Designing a minibinder against a gammaproteobacterial ferredoxin subunit

This site asks a binder to cover exposed aromatic and aliphatic side chains while accommodating the charges and backbone polar groups scattered among them. Much of it is loop, and any polar group buried there gives up its contact with water. The target is the ferredoxin subunit of nitrite reductase and ring-hydroxylating dioxygenase, and the binder has 66 residues. All structures and outcomes here are computed predictions, and none comes from an experiment.

Target sequence: MQPPYVAVANAEDLEPGRFLKVEAEGRAFLIAMIGDDFYAVEDLCSHEDYPLSYGCLDGDRIKCSLHGSRFSLKTGEPLDEPADQPIATFAVVIDEGQIWIDPSRAMNAAD

Starting binder: QPLMSEELLEKFLEEVKKYEDGEEMIENFLIQNGYTDEEIEEVLSQESLEEMIEVIKRLYKRKAAQ

Co-folded model of the target and the binder:
């Protein structure tokens, strides 16, 4: 893969219905595999400095263990109160058995 | 792998009690914080969430003492 993509994990380490915590550019990311699809979000609940990776998957959603709010892995949008802000989503590509993300820009960022 | 702070541990253990899927959250928490497969099995073999929490605290104290 070309910059700004960085390799963060082996694809064989991630199974459908599971997620990994990885680091890139000094930040933590959660990489989830749902069916045949891969999603990347920042490993941070939108309310507090608290890892989303302490939570669990609910279909294509990640549930935070701090408040029980769920976020869409696809869009980052909060689905349940008390969360009212989206989480950052990132581009992810599988190439040559590696998981690559583009940590330079959230897909759901406003310009 | 650095051990999480006792404050973060206590926060997680207090909040996990509130959710039906607390056991799955415990498993993910342990994986993300570098607990061994043997340690994770010890926790998850307990009969109740309260017992799991007590084992987690014991394991944390052991790790912190190393």
């Amino acid at each position: 893969m070309q910059p700004p993509y960085v390799a963060v994990a082996n694809a064989e380490d991630l199974e459908p219905g599971r997620f990994l915590k990885v680091e890139a550019e000094g930040r933590a990311f959660l990489i989830a595999m749902i069916g045949d699809d891969f999603y990347a979000v920042e490993d941070l609940c939108s309310h507090e400095d608290y890892p989303l990776s302490y939570g669990c998957l609910d279909g294509d959603r990640i549930k935070c263990s701090l408040h029980g709010s769920r976020f869409s892995l696809k869009t980052g949008e909060p689905l349940d109160e008390p969360a009212d802000q989206p989480i950052a989503t990132f581009a992810v590509v599988i190439d040559e058995g590696q998981i690559w993300i583009d940590p330079s820009r959230a897909m759901n960022a406003a310009d | 792998q650095p051990l999480m702070s006792e404050e973060l541990l206590e926060k997680f253990l207090e909040e996990v009690k509130k959710y039906e899927d607390g056991e799955e959250m415990i498993e993910n928490f342990l994986i993300q914080n570098g607990y061994t497969d043997e340690e994770i099995e010890e926790v998850l073999s307990q009969e109740s969430l309260e017992e799991m929490i007590e084992v987690i605290k014991r394991l944390y104290k052991r790790k912190a003492a190393q």

In the starting model, the binder's first helix lies against target Y50, Y54, S65 and L66. The following loop reaches target C56, K63 and the stretch from S65 to G68, and the second helix runs past target F19 and S53 to C56. Every replacement is made in the binder, on the best design so far, and judged against that design.

1. The first replacement is M25→L. In the second helix, binder M25 rests against target G55, C56, K63 and S65. With leucine here, the binder is predicted to bind less strongly, and the model cannot place it reliably. Methionine is slender and flexible, so it may follow this stretch of surface in a way that branched leucine cannot. M25 stays.

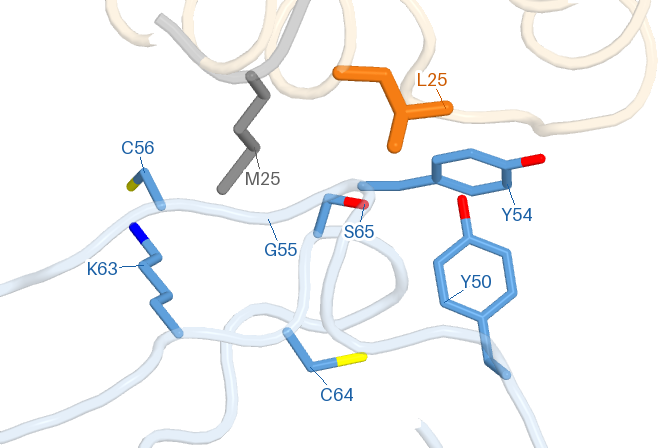
M25→L near target G55, C56, K63 and S65, with the old side chain in gray, the new one in orange and target residues in blue. Only one of the repeated predictions is pictured each time, with dashes for its possible hydrogen bonds; a bond that most other predictions lack is treated as absent in the text.

2. This variant combines D21→N and N28→Y. Binder D21, in the loop, touches target C56 and forms a salt bridge with K63. Binder N28, in the second helix, contacts target F19 and hydrogen bonds to the G55 backbone. Together the replacements impair predicted binding and leave the pose uncertain. Losing the charge or crowding the backbone contact with a ring could each be responsible. Neither is kept.

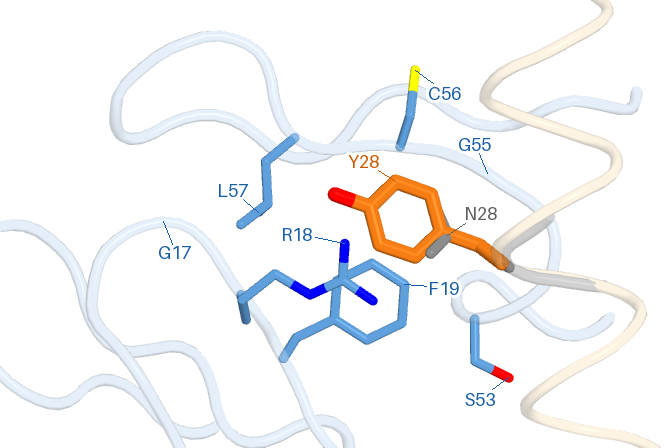
N28→Y near target F19 and G55, with the variant overlaid on the earlier design's pose.

3. Q32→R lengthens and charges a second-helix residue that touches target S53. Predicted affinity goes down, and no dependable binding mode emerges. Target R18 and K21 lie nearby, so another positive charge may be unwelcome. Glutamine is retained.

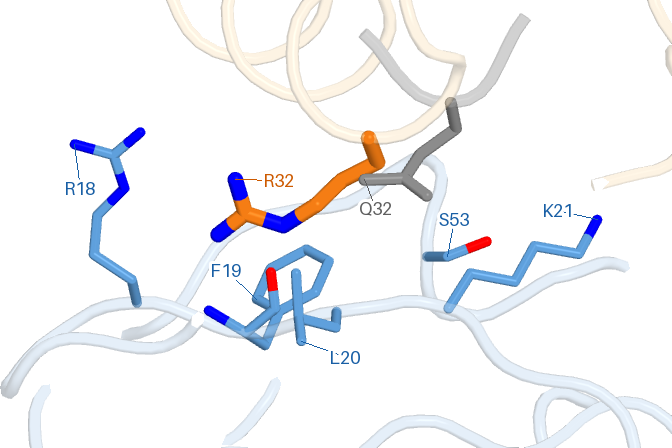
Q32→R beside target R18, F19, K21 and S53.

4. E24→K and N28→L both alter the second helix, where binder E24 touches target C56 and binder N28 meets target F19 and the G55 backbone. Computed affinity is diminished, with no trustworthy pose. Leucine cannot make the side-chain hydrogen bond, and lysine reverses a charge on the face that approaches target K63. Either might account for the loss, and both are dropped.

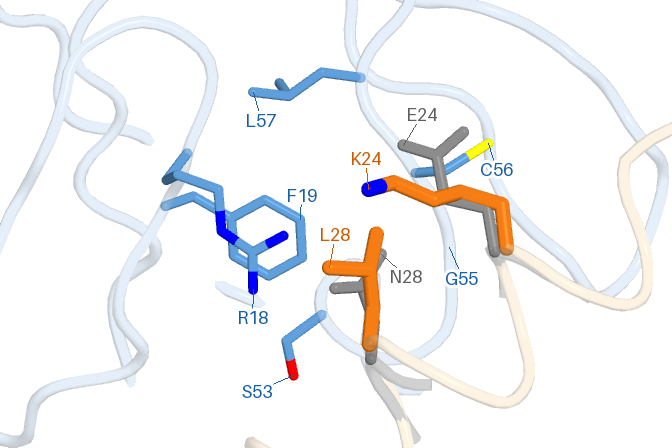
N28→L and E24→K near target F19, G55 and C56, with the variant superimposed on the earlier design's pose.

5. E24→D keeps the charge but shortens the side chain that touches target C56. This variant should bind less tightly than the best design so far, and its placement is unresolved. Negative charge alone is evidently not enough in the model. Glutamate's extra reach may matter, as may its greater preference for a helix. E24 stays.

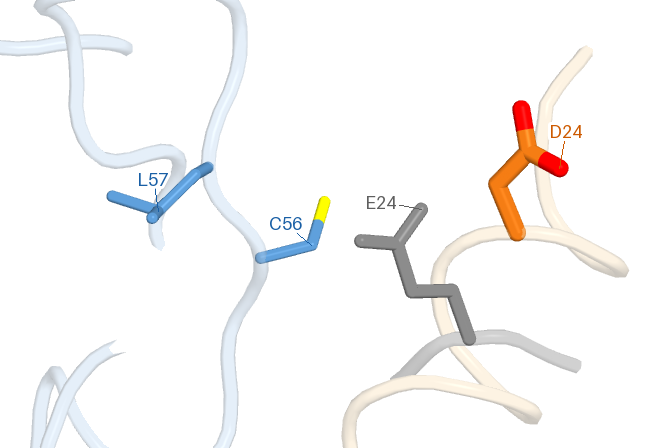
E24→D next to target C56 and L57.

6. K11→R is paired with Q32→D. Binder K11, in the first helix, lies against target Y50 and L66, while binder Q32 touches target S53. Edited this way, the binder is expected to bind less strongly, and it finds no settled position. Arginine's broad tip may fit poorly, or aspartate may be costly to bury and unfavorable in the helix. The two effects cannot be separated, and neither replacement is kept.

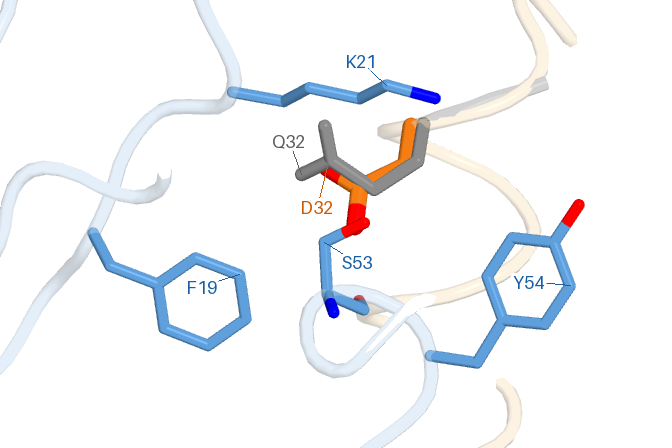
Q32→D near target F19, K21, S53 and Y54, with the variant laid over the earlier design's pose.

7. E15→A trims a first-helix glutamate that rests against target L66. The replacement improves predicted binding. Alanine still touches L66, so the contact survives without a carboxylate beside the hydrophobic side chain. Relief from that mismatch is a plausible reason, and alanine also favors helices. A15 is carried forward.

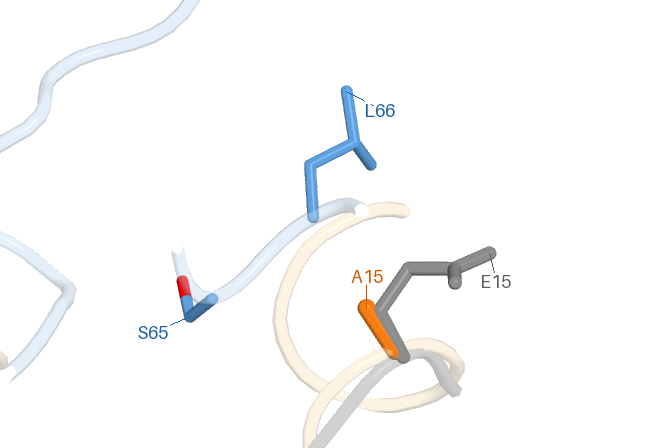
E15→A beside target S65 and L66.

8. F29→Y and I31→H change two second-helix residues. Binder F29 sits against target Y54, and binder I31 only grazes target R18. Predicted affinity falls sharply, and the model loses track of how the partners meet. The added hydroxyl may lack room or a partner near Y54, while histidine may disturb the binder's own packing. Both are set aside, with the cause unassigned.

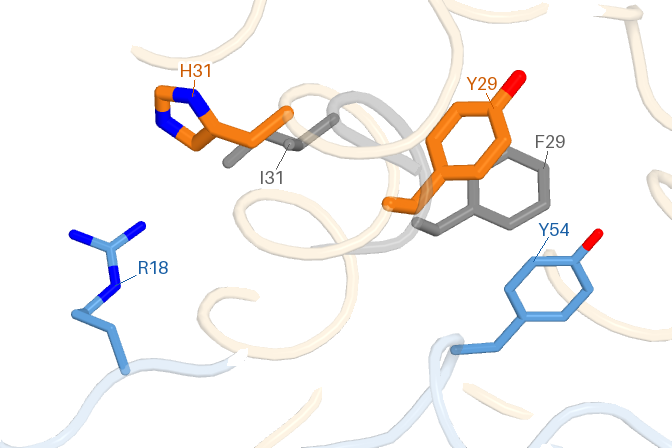
F29→Y and I31→H with target Y54 and R18.

9. Y19→F is combined with E24→Y. Binder Y19, in the loop, contacts target H67 and G68 and hydrogen bonds to the backbone of L66, H67 and G68. Binder E24 touches target C56. Computed affinity is greatly diminished, and no reliable pose remains. The pair removes a hydroxyl at one position and swaps an acid for a bulky ring at the other, and this variant alone cannot say which matters. The pair is not adopted.

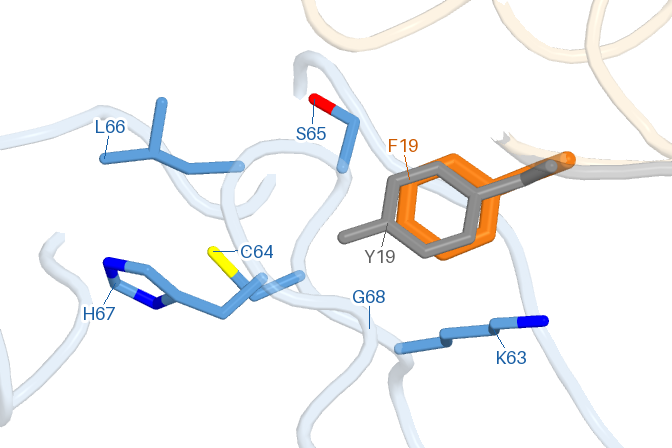
Y19→F against target K63 and the stretch from S65 to G68.

10. This variant carries K11→H and F29→S. In the best design so far, binder K11 forms a salt bridge with target E48 as well as touching Y50 and L66, and binder F29 meets target Y54. It should bind far less tightly, and its position on the target is uncertain. Histidine is shorter than lysine and mostly neutral, and serine offers little nonpolar surface, so two separate contacts may suffer. Neither is kept.

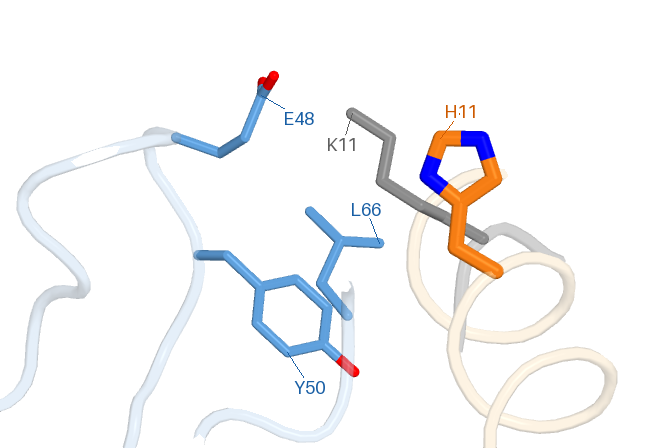
K11→H among target E48, Y50 and L66.

11. N28→Y appears again, now with Q32→N. Binder N28 touches target F19 and bonds to the G55 backbone. Binder Q32 now contacts target F19 and S53 and hydrogen bonds to the K21 backbone. With both replacements, the binder is predicted to bind less strongly and has no convincing pose. All three variants that replace N28 lose ground, which suggests that its small amide suits the spot, although each includes a second change. Both replacements are dropped.

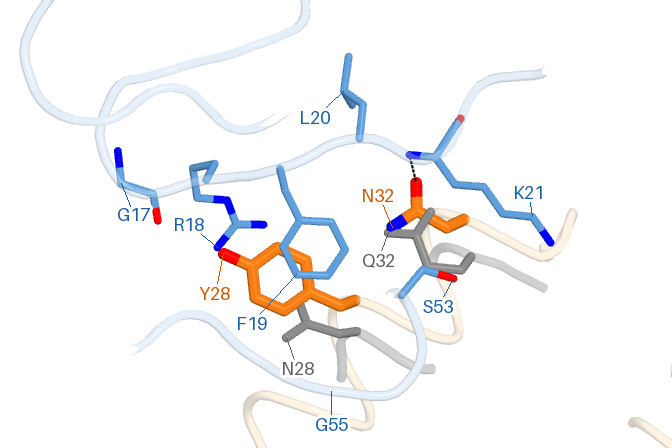
N28→Y and Q32→N near target F19, K21, S53 and G55.

12. Y19→F is now tried alone, removing the hydroxyl from the binder residue that bonds to the backbone of target L66, H67 and G68. It improves predicted binding. The hydrogen bonds are gone, but the ring still meets target H67 and G68 and also lies against K63 and S65. The hydroxyl may not have repaid the cost of leaving water, or may have held the ring away from a better fit. This points to E24→Y, alone or in combination, as the trouble in variant 9. Binder F19 is carried forward.

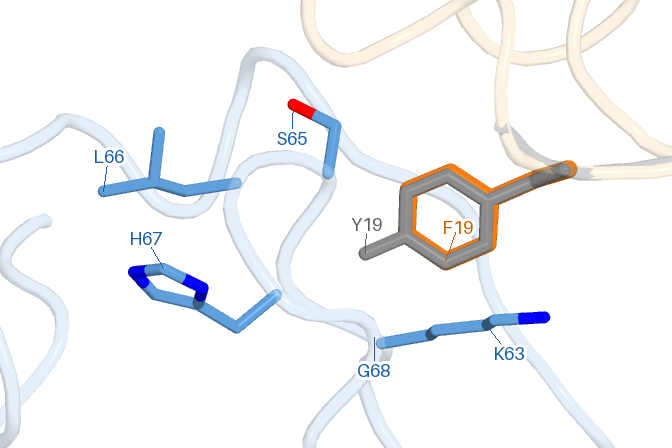
Y19→F beside target K63, S65, L66, H67 and G68.

13. L9→F enlarges a first-helix residue that has no consistent contact with the target. Predicted affinity drops steeply, and the complex cannot be modelled with confidence. Interface contacts do not explain this. The larger ring may upset the packing that holds the binder's helices in place. L9 stays.

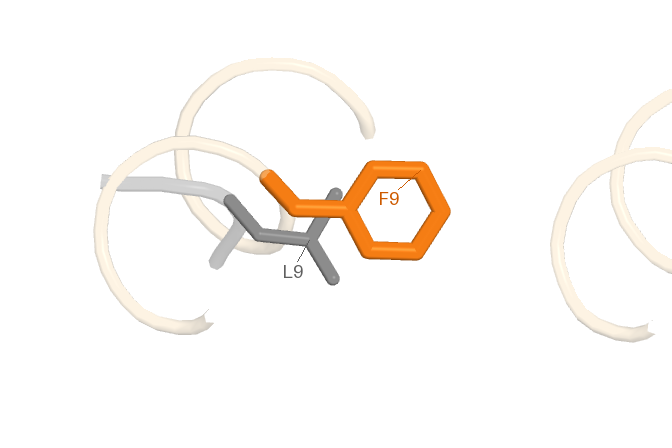
L9→F, with no target residue close enough to be drawn.

14. M4→P and D21→E change two loop residues. Binder M4 only brushes target Y54, while binder D21 touches target C56 and pairs with K63. Computed affinity is improved over the best design so far. P4 remains at the fringe of Y54, and binder E21 keeps its C56 contact and salt bridge while also lying against K63. The longer acid may reach the lysine more comfortably, or proline may stiffen the start of the chain. The gain belongs to the pair, and both are carried forward.

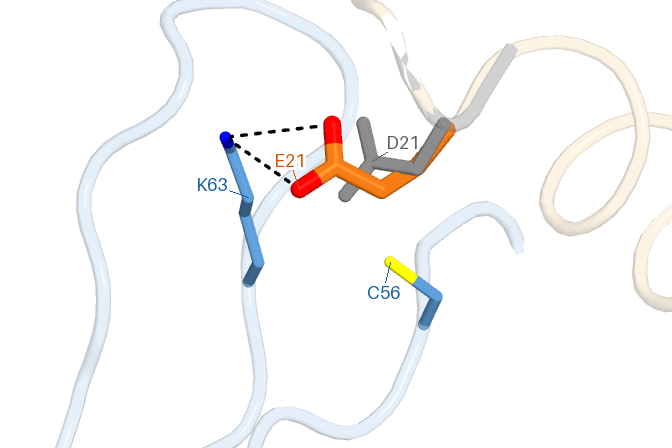
D21→E with target C56 and K63.

15. Q1→N shortens the binder's first residue, which makes no lasting contact with the target. The variant should bind about as well as the best design so far. Asparagine makes no lasting contact either, as one might expect of a similar amide at a free chain end. Q1 is retained.

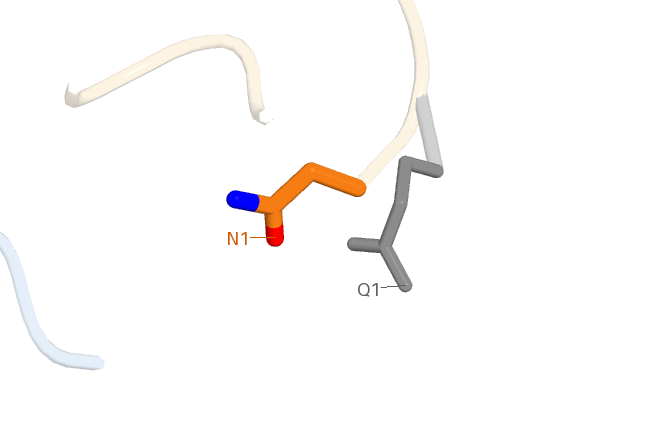
Q1→N, with no target residue within drawing range.

16. E23→P alters a residue near the start of the second helix that has no regular contact with the target. With this replacement, the binder is predicted to bind more strongly. Proline also stays clear of the target, so contacts offer no explanation. It is often well suited to a helix's first turn, and here it may steady the backbone beside binder E21, E24 and M25. P23 is carried forward.

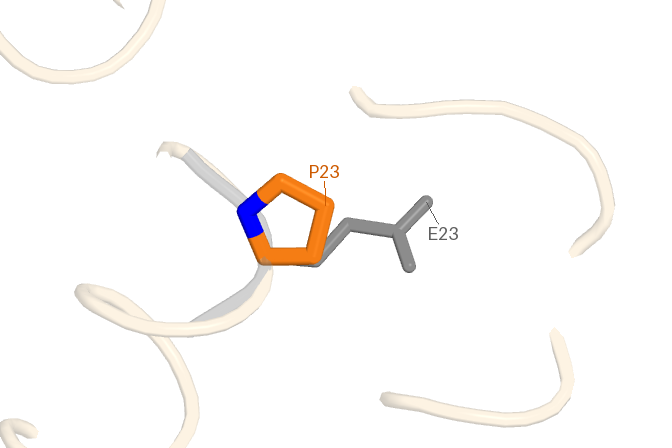
E23→P, with no target residue near enough to appear.

17. A15→H comes with Q32→V. Binder A15 touches target L66, and binder Q32 contacts target F19, K21 and S53, with a hydrogen bond to the K21 backbone. Together they improve predicted binding. H15 keeps the L66 contact. V32 gives up the hydrogen bond and target F19, and sits against K21, S53 and Y54. Histidine may cover L66 without restoring a negative charge, and valine may supply a compact nonpolar surface that arginine, aspartate and asparagine lack. Neither is tested alone, and both are carried forward.

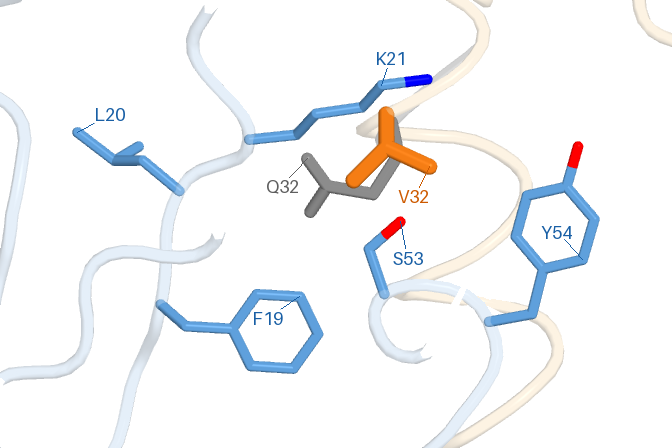
Q32→V among target F19, K21, S53 and Y54.

18. F29→G removes the binder ring that lies against target Y54. Predicted affinity goes down. Glycine makes only glancing contact with target S53 and Y54, so lost aromatic packing is a likely cause, perhaps along with a looser helix. The earlier variants with tyrosine or serine here are consistent with a preference for a wholly nonpolar ring. F29 stays.

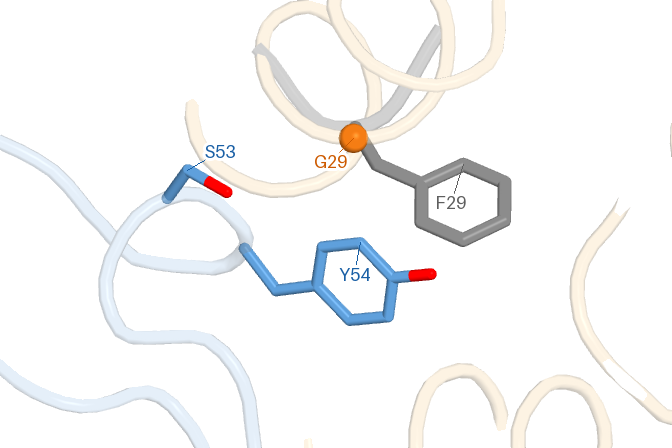
F29→G beside target S53 and Y54.

19. F12→K puts a charged chain in place of the first-helix ring that contacts target Y54. Computed affinity is greatly diminished. K12 touches target Y50 and Y54 and makes a backbone hydrogen bond with Y50, and binder V32 picks up target F19. However, binder L8 loses its contacts with target Y50, P51 and Y54. The lysine appears to disrupt a hydrophobic cluster, at a cost that the new contacts do not cover. F12 stays.

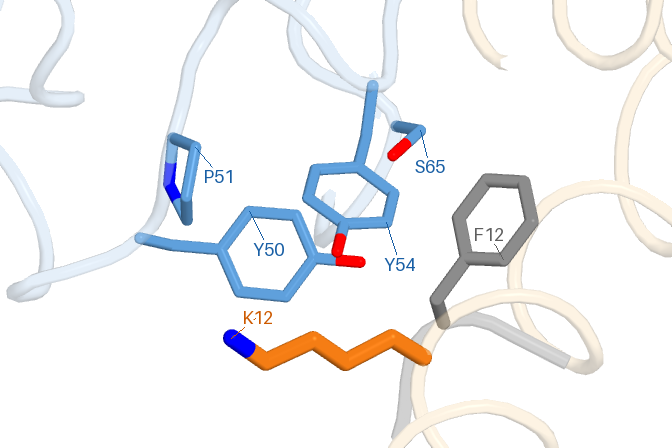
F12→K near target Y50, P51, Y54 and S65.

The best design overall is variant 17. Relative to the start it carries M4→P, E15→H, Y19→F, D21→E, E23→P and Q32→V. It is predicted to bind far better than the starting binder, and its interface is modelled with confidence.

Final binder: QPLPSEELLEKFLEHVKKFEEGPEMIENFLIVNGYTDEEIEEVLSQESLEEMIEVIKRLYKRKAAQ

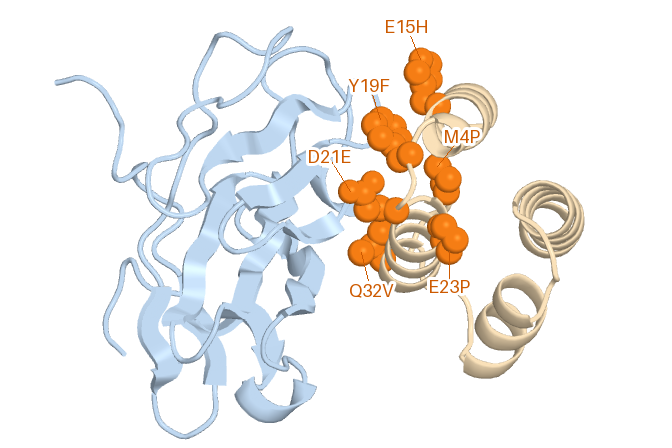
The final complex, with the target in pale blue, the binder in pale orange and the side chains that differ from the start as orange spheres.

The predictions favor nonpolar cover for target Y54 and its neighbors. Binder F12 and F29 supply the rings, L8 spans target Y50, P51 and Y54, and V32 borders the patch. Binder N33 adds a hydrogen bond to Y54, though it is never varied. Methionine is preferred to leucine at binder position 25, and phenylalanine to tyrosine at position 19, despite the hydrogen bonds that tyrosine makes. Beside target L66, position 15 does better with alanine than with glutamate, and accepts histidine in the company of V32.

The favored polar residues are an acid at binder position 21 for target K63 and glutamate at position 24 against target C56. Asparagine at position 28, for the target G55 backbone, and lysine at position 11, over target Y50 and L66, also look worth keeping. The evidence for positions 11, 21 and 28 comes only from paired replacements.

Away from the interface, the predictions favor proline at binder position 23 and leucine at position 9. They argue against lysine at position 12, arginine at position 32, a shorter acid at position 24, removal of the ring at position 29 and addition of one at position 9.